Substitutions in a nanobody against a Flavobacteriaceae lipoprotein

Target, a probable lipoprotein from Flavobacteriaceae: MNRTIKYTSLFIFLLTLLCSCGEKLTLEQQIVKDISSIKRIKDCNNVPKEAKISNVTFGNLNPTPGTNMYVIAVEYDYTVLEKTTHVKNSYVYFKHGESYDFSKVVGGCDK

Starting nanobody: QVQLQESGGGLVQAGGSLRLSCAASGNIYIILSMGWYRQAPGKERELVAGIFLTGMIKYADSVKGRFTISRDNAKNTVYLQMNSLKPEDTAVYYCAVLAIPDGGSFQPYNYWGQGTQVTVSS

This is the structural model for those sequences.
Amino acid sequence: MNRTIKYTSLFIFLLTLLCSCGEKLTLEQQIVKDISSIKRIKDCNNVPKEAKISNVTFGNLNPTPGTNMYVIAVEYDYTVLEKTTHVKNSYVYFKHGESYDFSKVVGGCDK
Amino acid sequence: QVQLQESGGGLVQAGGSLRLSCAASGNIYIILSMGWYRQAPGKERELVAGIFLTGMIKYADSVKGRFTISRDNAKNTVYLQMNSLKPEDTAVYYCAVLAIPDGGSFQPYNYWGQGTQVTVSS
């Protein structure tokens, strides 16, 4: 099952505000929150704290059957001083109850 | 293209042992998990044992203490050592691998083996 969803900068900002209010998040919403908060995710792209995240898209969700592990491809742009860089990674999350916890990113530098 | 090669099934008497092997090959960027599922006639496919990139291992309750999953990372091969086999372990056993193939998309896919029959006689 293949699916791509694009998130604009405004929608990403609004999701960040909703996350601050403690609402339950879908996996995609959790990922947007995590990549937008450099303190919560360490990935090999070394995205600067001041970067503007935009154009977040998601690939197919492929859970490991019978487990709580979820892996999904994520693409996004980040912009610093009008320079935009495109990023592609896969993210590993574990579902605990109704929440999703970041575990690991797999990308170029993690191989 | 990721291919799985399974081996090790067969007929064994109750109390006996078998060892299943599954080697993943092809254009693989990374393997995220490897595991074994089984399906008995008239039943749904169920997870038997899985080993994840994080090092976590999960077993079905019905096989804990009797089955051991292990992985040889150099060979991209997962093994299932099945001891103290019971007639209710009779099933087709499937290797399953969650992997990202080469190609730069970072899309994960589930790959399945052809299945190997395990038959445990009383």
């Amino acid at each position: 099952m293949n699916r791509t969803i694009k998130y604009t900068s405004l929608f990403i900002f609004l999701l960040t505000l909703l996350c601050s209010c403690g609402e339950k998040l879908t996996l995609e919403q959790q990922i947007v929150k995590d990549i937008s908060s450099i303190k919560r995710i360490k990935d090999c792209n070394n995205v600067p704290k001041e970067a503007k995240i935009s154009n977040v898209t998601f690939g197919n969700l492929n859970p490991t059957p019978g487990t709580n592990m979820y892996v999904i491809a994520v693409e996004y742009d980040y912009t610093v001083l009008e320079k935009t860089t495109h990023v592609k990674n896969s993210y590993v999350y574990f579902k605990h109850g109704e929440s999703y916890d970041f575990s690991k990113v797999v990308g170029g530098c993690d191989k | 293209q990721v291919q799985l090669q399974e081996s090790g099934g067969g007929l064994v008497q109750a109390g006996g042992s078998l060892r299943l092997s599954c080697a993943a090959s092809g254009n693989i960027y990374i393997i995220l998990s490897m595991g074994w599922y089984r399906q008995a006639p008239g039943k749904e496919r169920e997870l038997v044992a899985g080993i994840f990139l994080t090092g976590m291992i999960k077993y079905a309750d019905s096989v804990k203490g009797r089955f051991t999953i292990s992985r040889d990372n150099a060979k991209n091969t997962v093994y299932l050592q099945m001891n103290s086999l019971k007639p209710e372990d009779t099933a087709v056993y499937y290797c399953a691998v969650l992997a990202i193939p080469d190609g730069g998309s970072f899309q994960p896919y589930n790959y399945w083996g052809q299945g190997t029959q395990v038959t445990v006689s009383s």

The site comprised a strand surface bearing target V71, V92, F94 and V106, a loop around N62 to T67, and the G107 to K111 tail. Numbering runs sequentially along each chain, without an antibody scheme. Every structure and outcome here was computed, and none was measured. Each mutant was built from and compared with the template, the best design up to that point. Substitutions always refer to the binder.

1. Q107T shortened a CDR3 glutamine that hydrogen-bonded to the backbone of target N60. Predicted affinity fell. Threonine only grazed target A73 and S90, suggesting that this position needed a longer polar side chain.

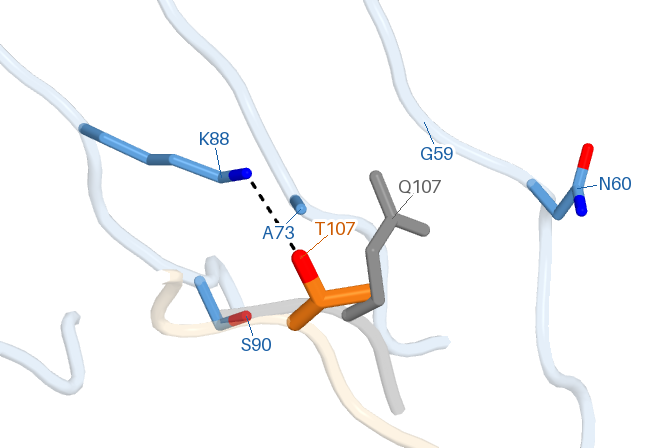
Q107T near target N60, A73 and S90, with the old side chain gray, the new one orange and target residues blue. These views use one predicted model apiece and draw its polar contacts as dashes; the discussion ignores those that don't recur across predictions.

2. Y29Q replaced a CDR1 tyrosine that lay against target K111 and hydrogen-bonded to the backbone of G107. The modelled interaction got weaker. Glutamine hardly reached K111, and binder I30, F106 and P108 lost contacts, although binder W112 met target P65. The ring and its polar tip probably helped seat the binder.

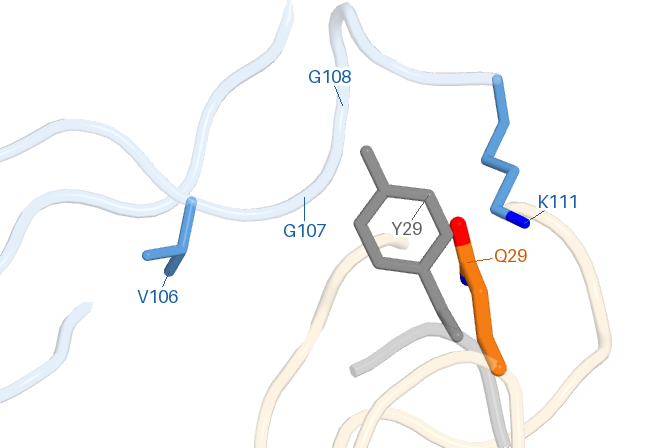
Y29Q beside target G107 and K111.

3. L53M changed a CDR2 leucine resting on target K104. Predicted affinity stayed about level, and leucine was retained. Methionine touched target V106 as well as K104, but the added contact brought no evident benefit.

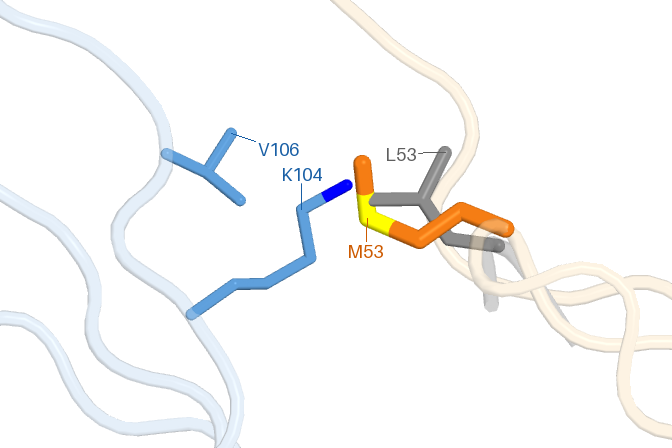
L53M with target K104 and V106.

4. S105I/P108Q altered CDR3, where S105 had no steady partner, while P108 lay against target N62 and V71 and hydrogen-bonded to N62 through its backbone. Predicted affinity fell sharply. The mutant could not be placed reliably on the target. Losing proline's rigidity may have disturbed the loop, but neither substitution was tested alone.

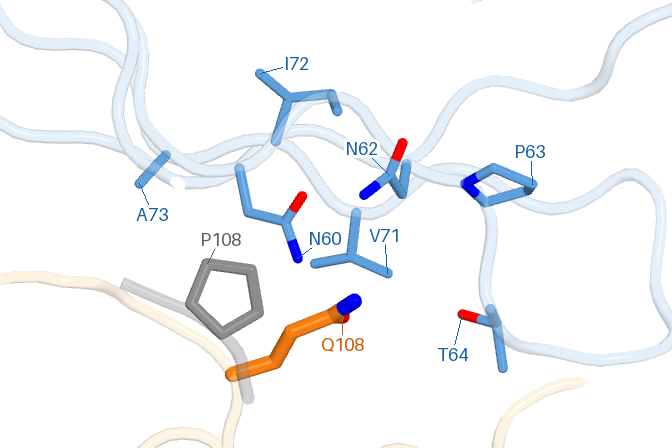
P108Q among target N62, P63 and V71.

5. S33D put an acid in place of a CDR1 serine that brushed target T64 and M69. The modelled interaction weakened. Aspartate hydrogen-bonded to T64, yet binder I30 lost target V106 and binder P108 lost its packing against target N62. A larger, charged group here probably shifted the surrounding fit.

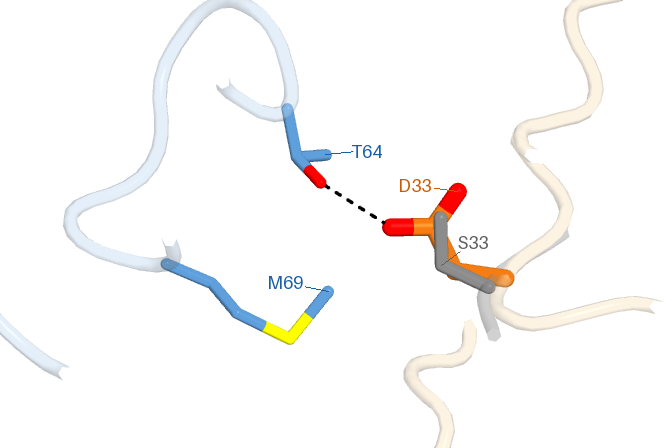
S33D next to target T64 and M69.

6. Q107L exchanged the glutamine bonded to the target N60 backbone for a hydrophobic residue. A large fall in predicted affinity followed. No dependable complex emerged, so the reason was uncertain, though leucine's inability to form side-chain hydrogen bonds may have mattered.

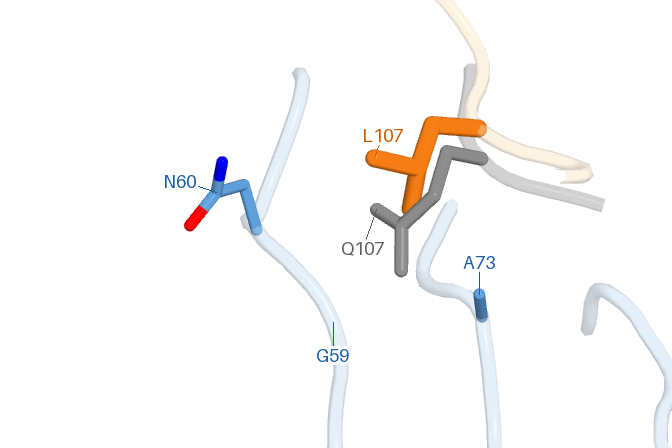
Q107L near target G59, N60 and A73.

7. S33G removed the serine side chain that lightly touched target T64 and M69. The modelled interaction got stronger, and this mutant became the template. Glycine had no lasting target contact, but binder framework residue L47 now met target G66. Less bulk or greater backbone freedom may have let neighbouring residues settle.

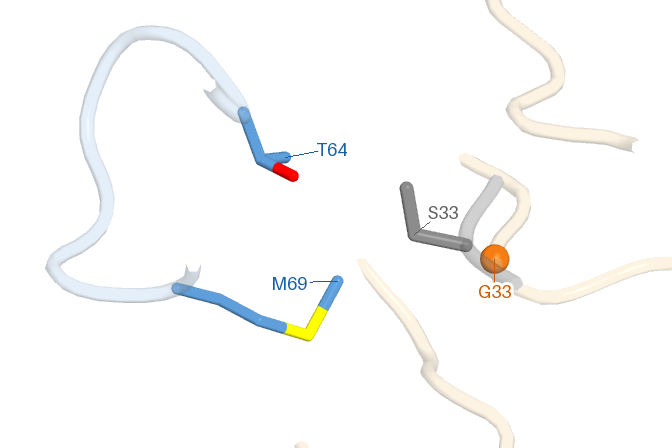
S33G next to target T64 and M69.

8. Y109M/N110D changed CDR3 residues at the edge of contact, both grazing target N62 and N110 also grazing target P63. Predicted affinity dropped steeply. With no trustworthy binding geometry, the cause remained open: the tyrosine may have supported the loop, or the new charge may have been unwelcome.

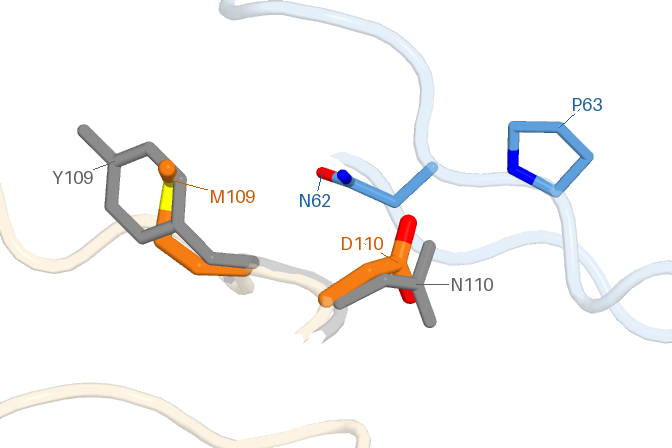
Y109M/N110D laid onto the template's pose, near target N62 and P63.

9. I30Y/L32F introduced rings into CDR1, where I30 touched target V106 and L32 touched target V71 and V106. Predicted affinity rose, and both substitutions entered the template. Y30 added target K104 and F32 added target V92, although binder T54 lost target F94 and binder F106 lost its backbone bond to target S90. The larger side chains plausibly covered the valine-rich surface more fully, but their separate contributions were unknown.

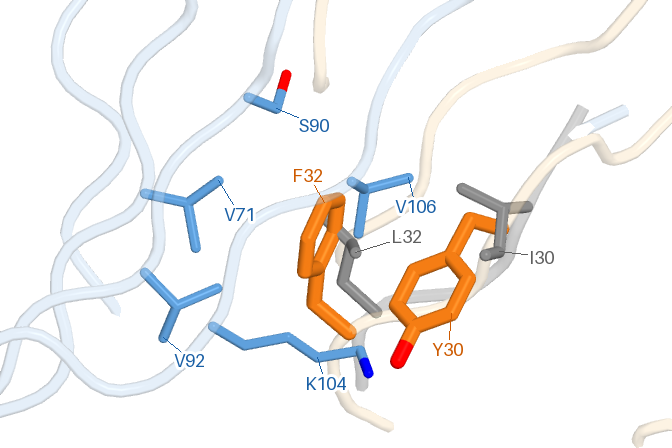
I30Y/L32F with target V71, V92, K104 and V106.

10. F32Y added a hydroxyl to the ring lying on target V71, V92 and V106. The modelled interaction became much weaker. Tyrosine kept those partners, and the loss of contact between binder L53 and target V92 hardly explained so large an effect. Burying a polar group among valines was the likely cost, since it would give up water without a compensating hydrogen bond.

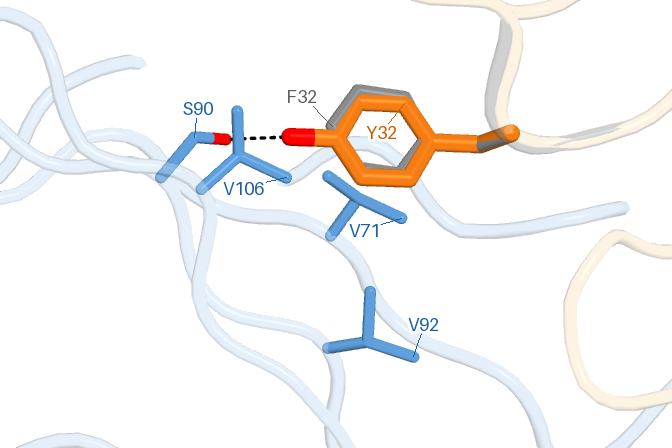
F32Y among target V71, V92 and V106.

11. Y29W/F106W enlarged two aromatic residues. Y29 lay on target K111 and hydrogen-bonded to the backbone of G107, G108, D110 and K111, while binder F106 contacted target K88, N89 and V106 to G108. Predicted affinity was essentially unchanged, so the template stayed. W106 kept the same partners, and W29 lost the hydrogen bonds but rested against target V106, D110 and K111. Broader packing may have offset the lost bonds.

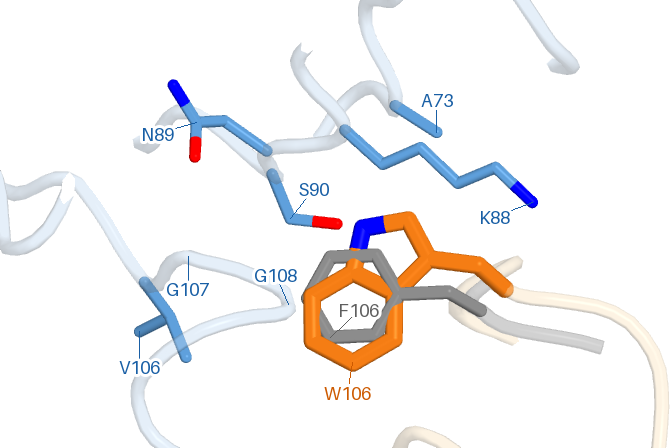
F106W with target K88, N89, V106, G107 and G108.

12. Y109P placed proline at a CDR3 position that only skimmed target N62. The modelled interaction weakened greatly, and no reliable pose was found. So faint an original contact could not account for this, which suggested that the tyrosine helped maintain the loop's shape.

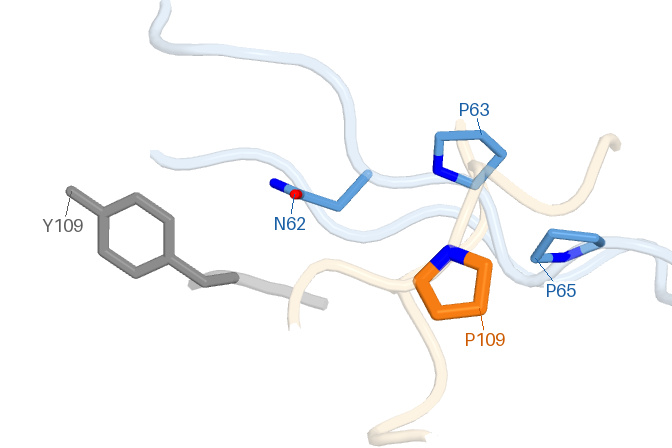
Y109P laid onto the template's pose, near target N62, P63 and P65.

13. Y29F removed the hydroxyl from the tyrosine that bonded to the target tail's backbone and lay on K111. Predicted affinity fell a long way. The complex could no longer be modelled with confidence. The hydroxyl apparently anchored the tail, and phenylalanine offered neither a hydrogen-bond donor nor tryptophan's extra surface.

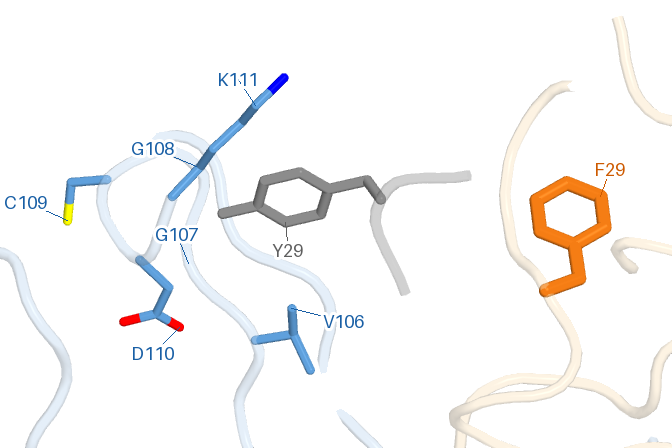
Y29F laid onto the template's pose, beside target V106 to K111.

14. Q107E gave a negative charge to a residue that by then only brushed target G59, N60 and A73. The modelled interaction strengthened, and the substitution was carried forward. Glutamate lay against target K88 and formed a salt bridge with it, while the backbone of binder S105 gained a hydrogen bond to the same lysine. Charge pairing without loss of side-chain length probably explained the gain.

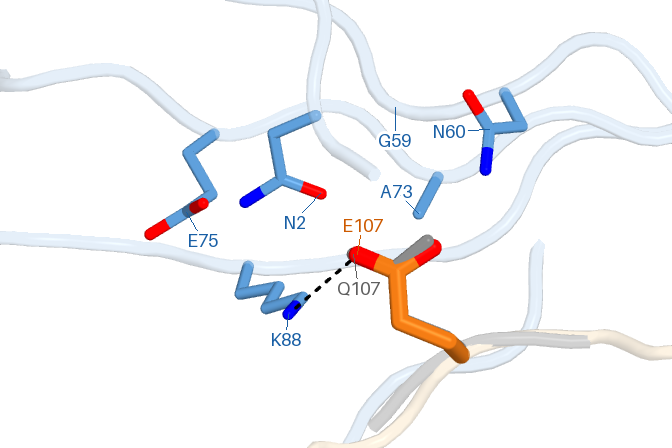
Q107E near target N60, A73 and K88.

15. S105G/F106Y changed a serine whose backbone bonded to target K88 and a phenylalanine touching target K88, N89, G107 and G108. Predicted affinity declined. G105 kept the bond, and Y106 gained a backbone bond to target S90 but packed only against G108. Binder Y29 also lost part of its hold on the tail. Either added flexibility or the hydroxyl could have displaced the ring.

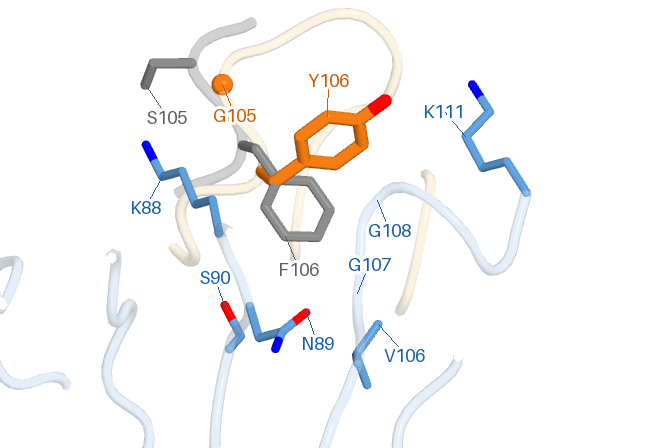
S105G/F106Y with target K88, N89, S90 and G108.

16. Y29S/Y30F altered the tyrosine bonded along the target tail and its neighbour on target K104 and V106. The result was a far weaker modelled interaction. S29 made no persistent contact, F30 kept only V106, and binder D102 lost its salt bridge to target K111. Serine was probably too short to reach the tail, though Y30F may also have contributed.

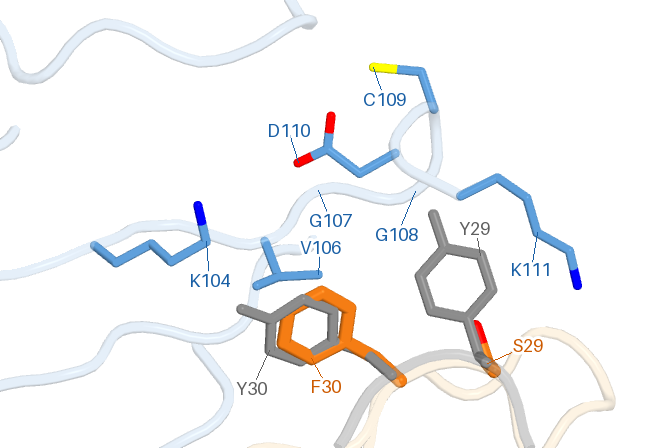
Y29S/Y30F near target K104, V106 and K111.

The best design was mutant 14, which carried I30Y/L32F/S33G/Q107E. Its predicted affinity was far higher than the starting nanobody's, and its interface was modelled with confidence.

Final nanobody: QVQLQESGGGLVQAGGSLRLSCAASGNIYYIFGMGWYRQAPGKERELVAGIFLTGMIKYADSVKGRFTISRDNAKNTVYLQMNSLKPEDTAVYYCAVLAIPDGGSFEPYNYWGQGTQVTVSS

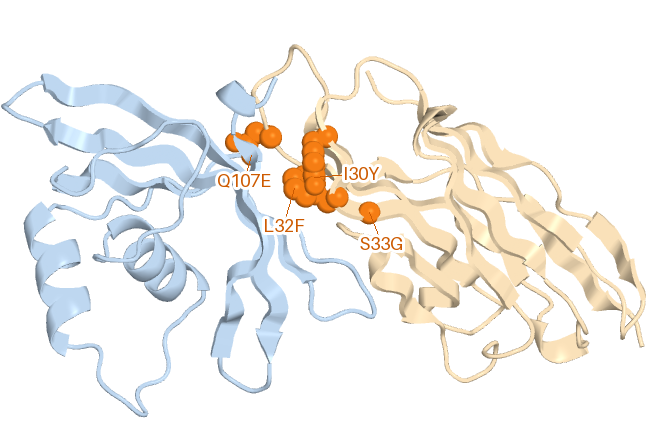
The final complex, with the target pale blue, the binder pale orange and side chains that differ from the start as orange spheres.

Overall, the predictions favored a binder that covered the target's valine-rich surface and made polar contacts around it. In CDR1, this meant tyrosine at 29 to bond to the tail's backbone, the aromatic pair Y30 and F32 over the strands, and glycine at 33. In CDR3, it meant F106 against target K88, N89 and the tail, with E107 and D102 paired to target K88 and K111 respectively. Binder P108 held target N62, binder Y37, F52 and K58 lined the target loop, and binder L53 lay on the strands, although several of these positions were never varied.

The predictions disfavored a hydroxyl on the ring at binder position 32, aspartate at 33, threonine or leucine at 107, and glutamine or phenylalanine at 29. Every mutant that replaced binder P108 or Y109 also lost much predicted affinity, so both appeared worth preserving.